# A minibinder on the helix and loop of an AHH domain protein

The binder covers a short helix and the loop that follows it on an AHH domain-containing protein from Bacillota. The helix exposes proline and leucine among polar side chains, and the loop is rich in acidic residues. All structures and binding outcomes described here are computed, not measured.

The target sequence, possibly one domain of the protein: MRNFQDAHPTKPVQIHHFASNKSKVYTPQFELILQNYEDLDLDGEWNKEPLHHQGRHPNDYHDFVLQQMKDINLIAQGNSEIFKKEFESRVKDVIRNKEEMLYSAYWKKLKSGS

The starting binder, 85 residues long: NEAEELRRRVIKKFFRRAAREMRREKPGVSSRRAALEEYLREKGEERVFRALLSYLKMIGEVAGVDLAPAVSEELFREILEEVAQ

Co-folded model of the target and the binder:
């Protein structure tokens, strides 16, 4: 019994940057938005959480985060505490409760079902 | 102008982030000034200046403005001192 549980691996728990700091396409766009928030950077705890995840994530995922950050930027208007609060609810809560959003299969199913 | 305001904001944030990271890495560094001095010492001022220009180019491409060409050593020092206070 114990050996079968050891043989059913889950994805590793790794620190996830919700707004990626490793994308040539998306990271500059996140950085531009963050210029309005003096004390926020992509390595801040507001942007990180340990999740069961591995590998690179699809452009559809990054587009989701970017759109949320654009919307949050309009709401927060330079107030870092409002930004963090909205990012928690609109990005982190959503993804932590739907980790399949990190992967292409989720987005393919979503598009094909419309 | 708006390009100049954005340029200064980007440089200021670049230094604030560098100071924050240095203080996190080295607990004995107690102030923003000490953190910035250590950052420049550790990385090398020339390399930091080139890294800043690269960052300005990255932001400028997204913003649709050219931020890097007007960065002089004088502006670099002015904003460094402003953040160090």
């Amino acid at each position: 019994m114990r050996n079968f549980q050891d043989a059913h691996p889950t994805k590793p728990v790794q620190i996830h940057h919700f707004a990626s700091n490793k994308s040539k396409v998306y990271t500059p766009q996140f950085e531009l938005i963050l210029q309005n928030y003096e004390d926020l950077d992509l390595d801040g705890e507001w942007n990180k959480e340990p999740l069961h995840h591995q590998g690179r994530h699809p452009n559809d995922y990054h587009d989701f985060v970017l759109q949320q950050m654009k919307d949050i930027n309009l709401i927060a208007q330079g107030n870092s505490e409002i930004f963090k609060k909205e990012f928690e609810s609109r990005v982190k809560d959503v993804i932590r409760n739907k980790e399949e959003m990190l992967y292409s299969a989720y987005w393919k199913k979503l598009k094909s079902g419309s | 102008n708006e390009a100049e305001e954005l340029r200064r904001r980007v440089i200021k944030k670049f230094f604030r982030r560098a100071a924050r990271e240095m203080r996190r890495e080295k607990p004995g560094v107690s102030s923003r000034r000490a953190a910035l001095e250590e950052y420049l010492r550790e990385k090398g001022e020339e390399r930091v200046f080139r890294a800043l220009l690269s960052y300005l180019k990255m932001i400028g491409e997204v913003a649709g403005v050219d931020l890097a060409p007007a960065v002089s050593e004088e502006l670099f020092r002015e904003i460094l001192e402003e953040v160090a206070q």

Helix 3 of the binder lies against target P28, Q29, E31 and L32. Helix 1 runs past target Q35 and N36 toward E38 and D41 in the loop. Every replacement is in the binder, and each mutant is compared with its parent, the best design up to that point.

## The acidic loop and the neighbouring helix

Q: In binder helix 1, R20 forms a salt bridge with target D41, and E21 sits near the like charge of target D43. What do R20→E and E21→D do?

A: Predicted binding is about the same, and the parent stays. E20 now puts a negative charge near target D41, while D21 has no steady contact. Relief of one repulsion may offset the new one, or these charges may simply matter little.

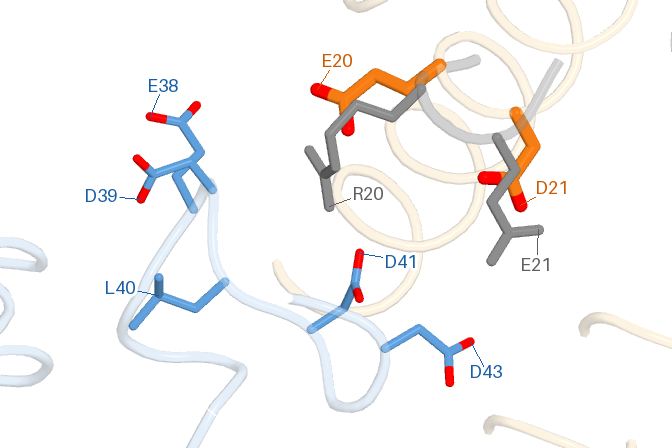
R20→E and E21→D near target D41 and D43, with old side chains gray, new ones orange and target residues blue. The close-ups each come from a single predicted structure, whose polar contacts are dashed; the discussion ignores those that don't recur across predictions.

Q: In helix 3, Y55 hydrogen-bonds to target E31 and Q35, and A63 rests on target L32. How do Y55→H and A63→F fare?

A: The mutant is a far poorer predicted binder, with no reliable placement on the target. Histidine may fall short of tyrosine's partners, and phenylalanine may not fit where alanine does.

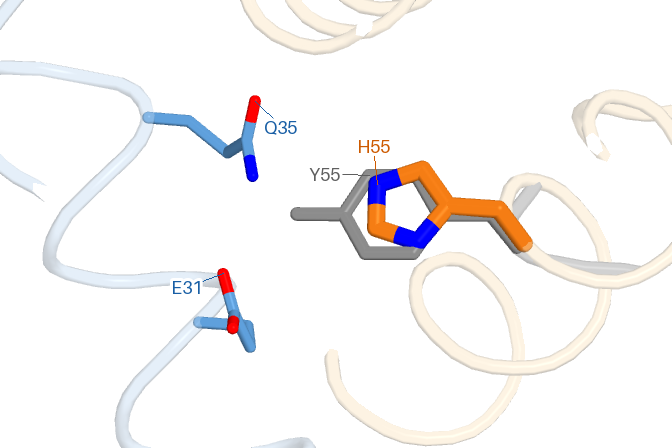
Y55→H laid onto the parent's pose, beside target E31 and Q35.

Q: Binder V62, in helix 3, nestles among target P28, Q29 and L32. What if V62→L comes with R20→Y, at the salt bridge to target D41?

A: The pair is expected to hurt greatly, and the binding geometry becomes uncertain. Since the first mutant tolerates losing that salt bridge, the longer leucine is the likelier cause, though it is not tested alone.

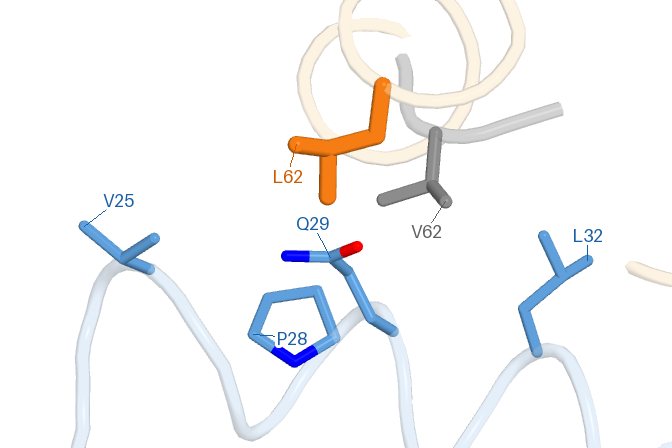
V62→L with target V25, P28, Q29 and L32.

## Along the target helix

Q: Binder M58, in helix 3, lies against target P28 and E31, while binder E25, in helix 1, has no steady contact. What follows from E25→H and M58→K?

A: The mutant is about level by the score and is not carried forward. H25 also has no steady partner, and K58 only grazes target P28, suggesting that methionine's packing contributes modestly.

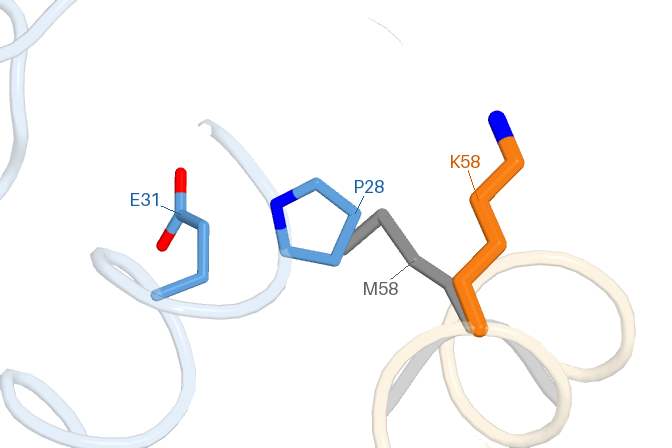
M58→K beside target P28 and E31.

Q: In helix 1, K13 touches target L34 and Q35 and hydrogen-bonds to the target backbone at L34, Y37 and L40. What about K13→M together with A63→F, over target L32?

A: This mutant is far inferior by the score, and its position is unresolved. Methionine cannot donate lysine's hydrogen bonds, but A63→F recurs from an earlier large loss, so crowding at target L32 could be enough.

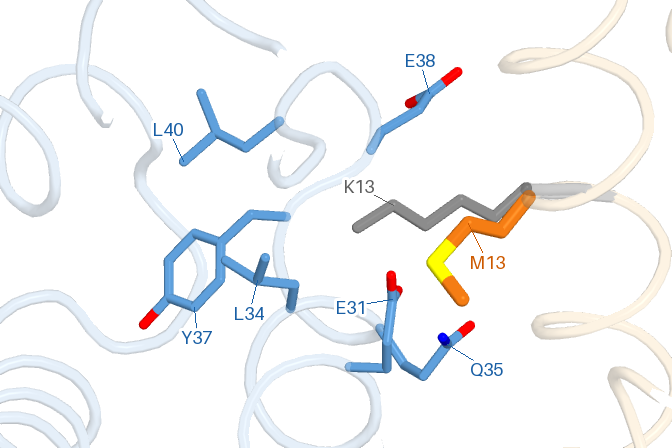
K13→M laid onto the parent's pose, near target L34, Q35, Y37 and L40.

Q: E21→N removes the charge near target D43, and V62→I enlarges the side chain against target P28, Q29 and L32. What is the result?

A: It is a much poorer predicted binder, without a dependable docking arrangement. Isoleucine adds just one carbon, so if that replacement is responsible, the space around valine is probably very tight.

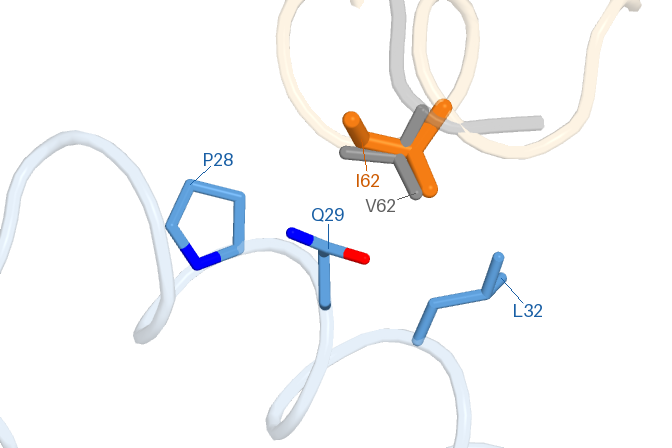
V62→I among target P28, Q29 and L32.

## The target's acidic side chains

Q: In helix 1, R16 lies along target E38 and forms a salt bridge with it, while R20 pairs with target D41. What do R16→L and R20→K bring?

A: The mutant is a better predicted binder and becomes the parent. L16 still leans on target E38, whose salt bridge now comes from binder K12. K20 keeps the bridge to target D41 and adds a hydrogen bond to the backbone of target D39. Leucine plausibly covers the glutamate's carbon stem while the lysines satisfy the loop's charges, but neither replacement can take the credit alone.

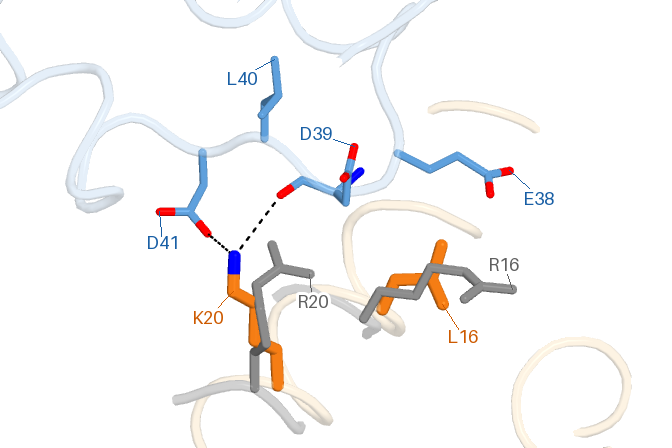
R16→L and R20→K along target E38, D39, L40 and D41.

Q: Binder R17, in helix 1, forms a salt bridge with target E31 and touches target D41. How does R17→W fare alongside V62→N, next to target P28 and L32?

A: The replacements are expected to hurt badly, and no trustworthy complex emerges. Tryptophan removes a complementary charge, and asparagine brings a polar amide to a largely nonpolar spot. Either could explain the loss.

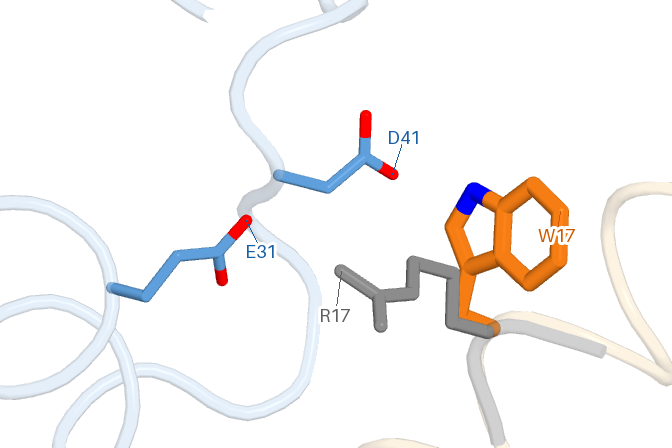
R17→W laid onto the parent's pose, with target E31 and D41.

## Around target Q35 and E31

Q: In helix 1, V10 touches target Q35, and in helix 3, M58 meets target P28 and E31. What happens with V10→Y and M58→E?

A: By the score the mutant is far inferior, and its placement is uncertain. Tyrosine may be too bulky for valine's space, while glutamate may repel target E31.

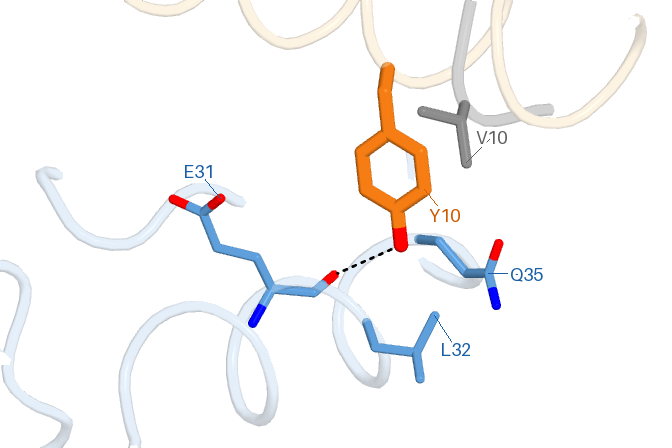
V10→Y near target E31, L32 and Q35.

Q: Binder R9, in helix 1, touches target Q35 and hydrogen-bonds to target N36, while Y55 bonds to target E31 and Q35. What about R9→P and Y55→R?

A: The result is a poorer predicted binder. P9 only brushes target Q35, and R55 trades tyrosine's contacts for a salt bridge with target E31. Proline, which lacks the backbone hydrogen that a helix uses for bonding, is a plausible cause.

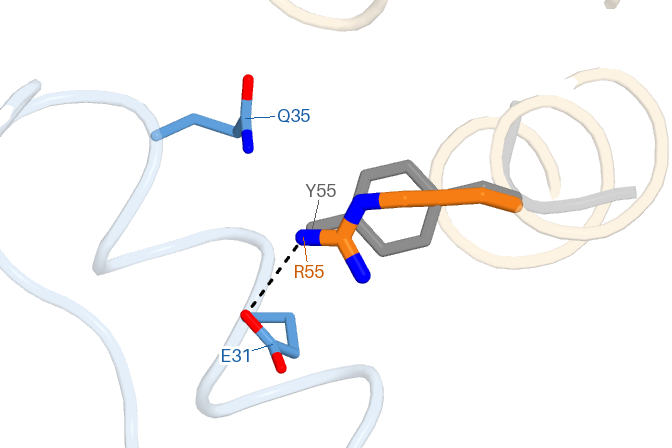
Y55→R beside target E31 and Q35.

Q: With binder R9 at target Q35 and N36, and K13 bonded to the target backbone, what do R9→H and K13→Y do?

A: They are expected to hurt severely, leaving the binder's position in doubt. Rigid rings may fit the end of the target helix less readily than the flexible chains they replace.

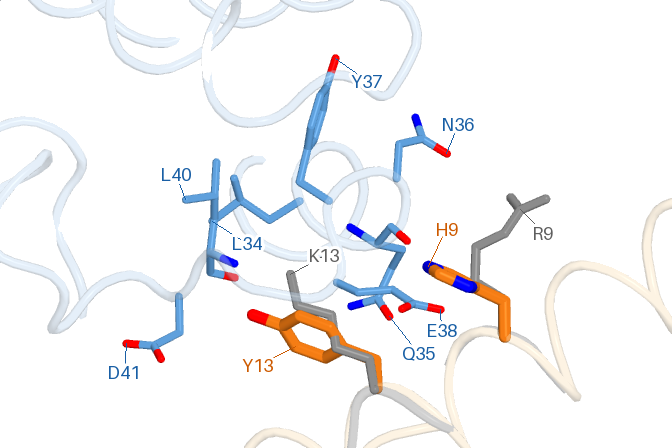
R9→H and K13→Y laid onto the parent's pose, near target L34, Q35, N36 and Y37.

Q: What if K13→E changes that backbone-bonding lysine while R17→M changes the salt-bridge partner of target E31?

A: A far poorer predicted binder results, and its contacts cannot be assigned reliably. Removing positive charges and adding a negative one probably makes helix 1 a poor match for this acidic surface.

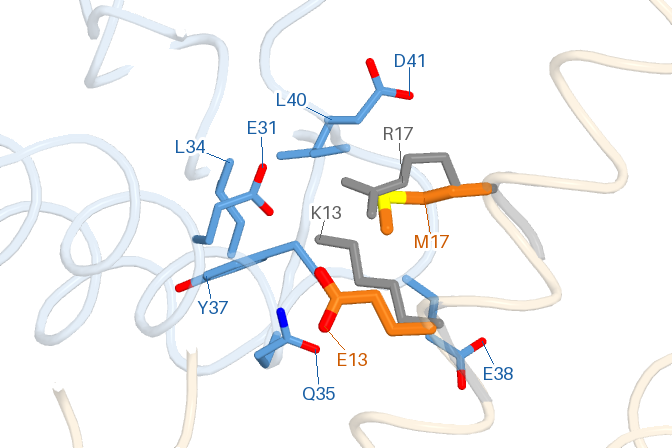
K13→E and R17→M laid onto the parent's pose, facing target E31, E38 and D41.

Q: In helix 3, I59 sits against target L32, one turn from Y55 and its bonds to target E31 and Q35. How do Y55→H and I59→Y compare with the parent?

A: The mutant is greatly inferior by the score and has no well-defined placement. A tyrosine ring may crowd target L32, although Y55→H also appears in an earlier large loss and may contribute.

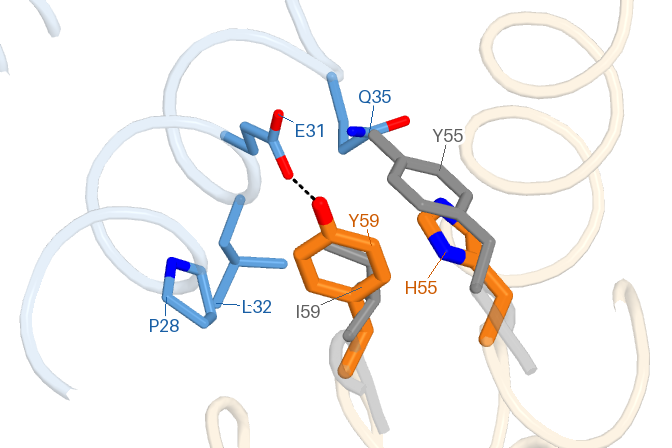
Y55→H and I59→Y with target P28, E31, L32 and Q35.

Q: R9→H and Y55→N shorten side chains that both touch target Q35. What is their effect?

A: Together they are expected to hurt a great deal, and the modelled complex is unreliable. The shorter residues may fail to reach the polar partners available at target N36 and E31.

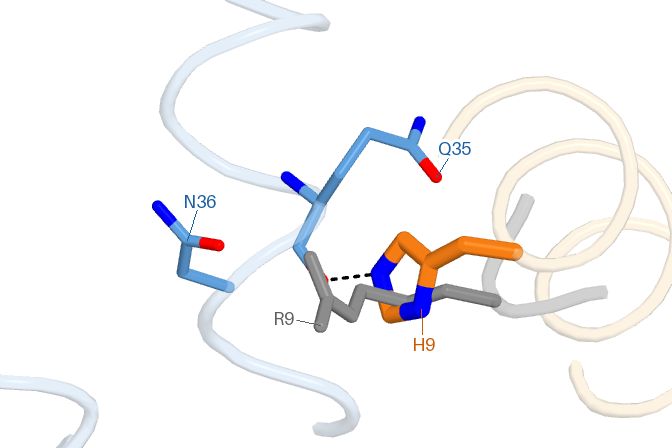
R9→H beside target Q35 and N36.

Q: Binder L6, in helix 1, touches target L32. What comes of L6→S together with R9→Y, at target Q35 and N36?

A: This is a much poorer predicted binder, with no clear seat on the target. Serine likely gives up nonpolar cover of target L32, and tyrosine may not reproduce arginine's hydrogen bonding.

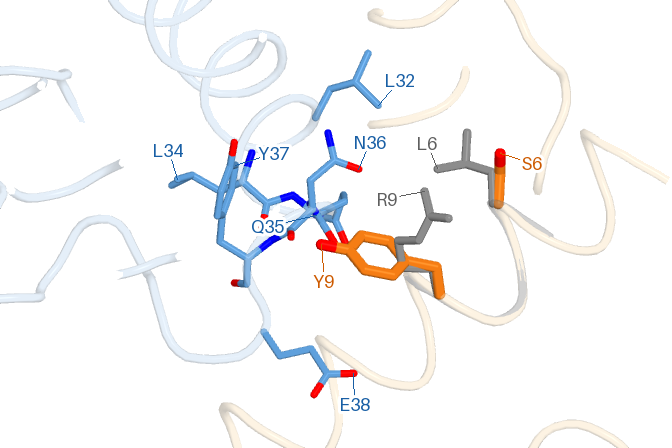
L6→S and R9→Y laid onto the parent's pose, near target L32, Q35 and N36.

## The patch at target P28

Q: Binder M58 and V62 both touch target P28, and V62 also reaches target Q29 and L32. What do M58→K and V62→Y do?

A: The mutant is far inferior by the score. K58 touches target P28, while Y62 meets target P28 and Q29 and hydrogen-bonds to the backbone of target V25. Binder L6 gains contact with target Q35, and I59 with target P28. However, position 62 no longer reaches target L32. Since M58→K is tolerated in an earlier mutant, the ring probably disturbs the fit despite the added contacts.

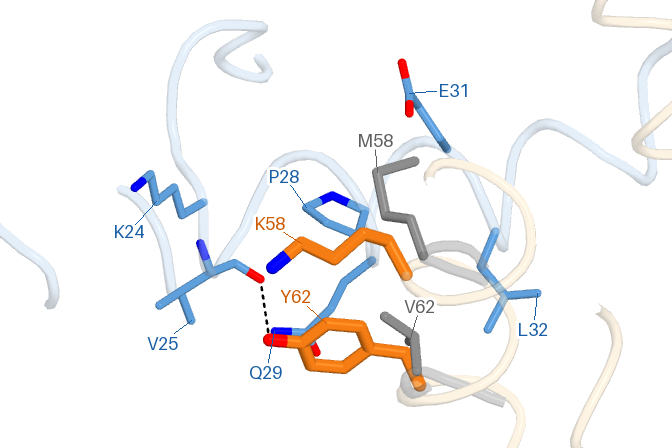
M58→K and V62→Y with target V25, P28, Q29 and L32.

Q: How does V62→F, on the same patch, fare with R17→Q, at the salt bridge to target E31?

A: The combination is expected to hurt heavily. F62 touches target V25, P28 and Q29 but misses L32. Q17 only skims target E31 and D41, and binder M58 loses contact with E31. Both the missing charge and the oversized ring may be costly.

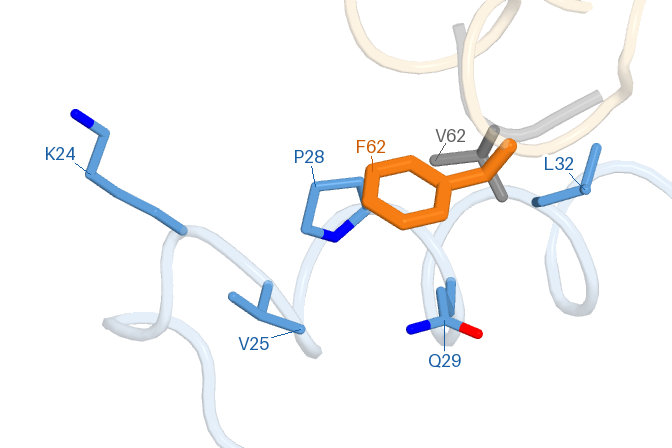
V62→F near target V25, P28, Q29 and L32.

## Across the centre of the site

Q: Binder K13 bonds to the target backbone at L34, Y37 and L40, and Y55 to target E31 and Q35. What happens with K13→I and Y55→R?

A: The mutant is superior by the score and becomes the parent, retaining L16 and K20. I13 lies against target Q35 and E38, and R55 forms a salt bridge with target E31. Binder R17 picks up a hydrogen bond to the backbone of target L40, while R9 moves its bond from target N36 to the backbone of Q35.

Lysine's bonds are therefore dispensable in this setting. Compact nonpolar packing may replace them while R55 preserves the binder's net charge. Y55→R also occurs in the poorer mutant with R9→P, so the gain can be assigned only to the pair.

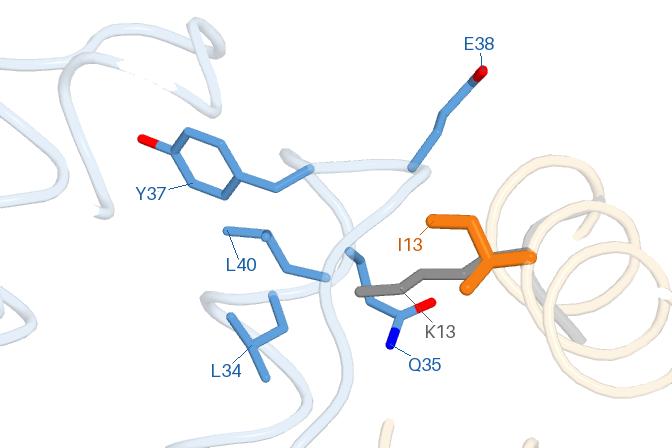
K13→I beside target L34, Q35, Y37, E38 and L40.

Q: Binder M58 rests against target P28 and E31, and I59 against target L32. What do M58→Y and I59→V give?

A: They give a far poorer predicted binder whose orientation is uncertain, and the parent stays. Tyrosine may crowd target P28, while the smaller valine may leave a gap over target L32.

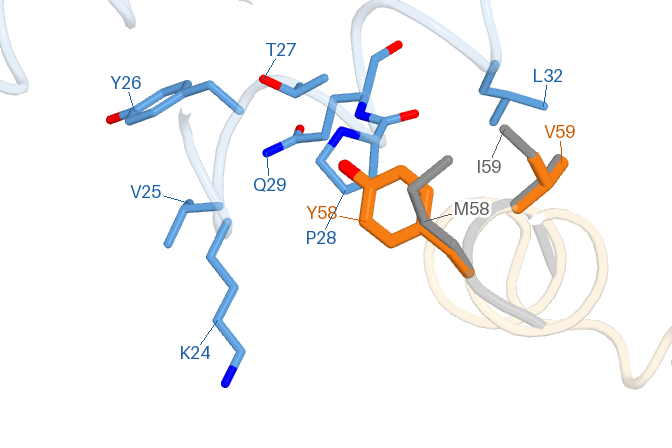
M58→Y and I59→V laid onto the parent's pose, near target P28, Q29 and L32.

## The whole interface

The best design carries K13→I, R16→L, R20→K and Y55→R. It is a far better predicted binder than the starting design, and its interface is modelled with confidence.

Its sequence: NEAEELRRRVIKIFFLRAAKEMRREKPGVSSRRAALEEYLREKGEERVFRALLSRLKMIGEVAGVDLAPAVSEELFREILEEVAQ

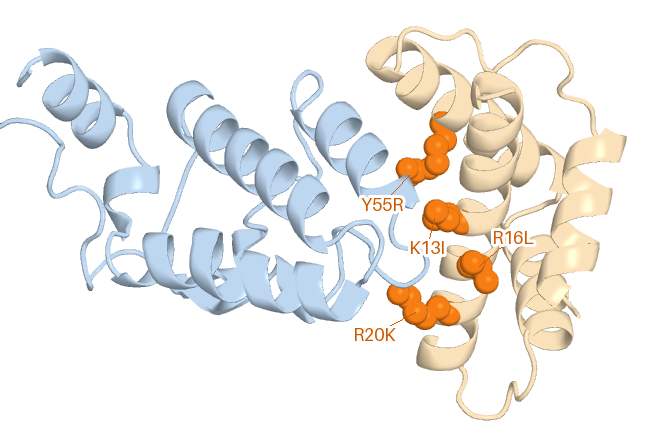
The final complex, with the target pale blue, the binder pale orange and side chains that differ from the start as orange spheres.

The predictions favor a close aliphatic fit around target P28 and L32, supplied by binder L6, I59, V62 and A63. Every mutant that alters one of these is much inferior by the score, though each also carries another replacement. The evidence is broadest at position 62, where even leucine and isoleucine accompany large losses. Nearby binder position 58 appears to accept a flexible methionine or lysine.

Around the target's acids, the predictions favor long, positive side chains: binder R17 and R55 at E31, K12 at E38, and K20 at D41. Between them, nonpolar V10, I13 and L16 cover target Q35 and E38, and R9 bonds to the target backbone. I13 is best kept with R55, and L16 with K20, because their predicted gains come in pairs.

The predictions argue against aromatic rings in place of the small or aliphatic contact residues, proline within helix 1, and giving up the binder's arginines at 9 and 17. Extra contacts are not expected to help if they come at the cost of the close fit on target L32.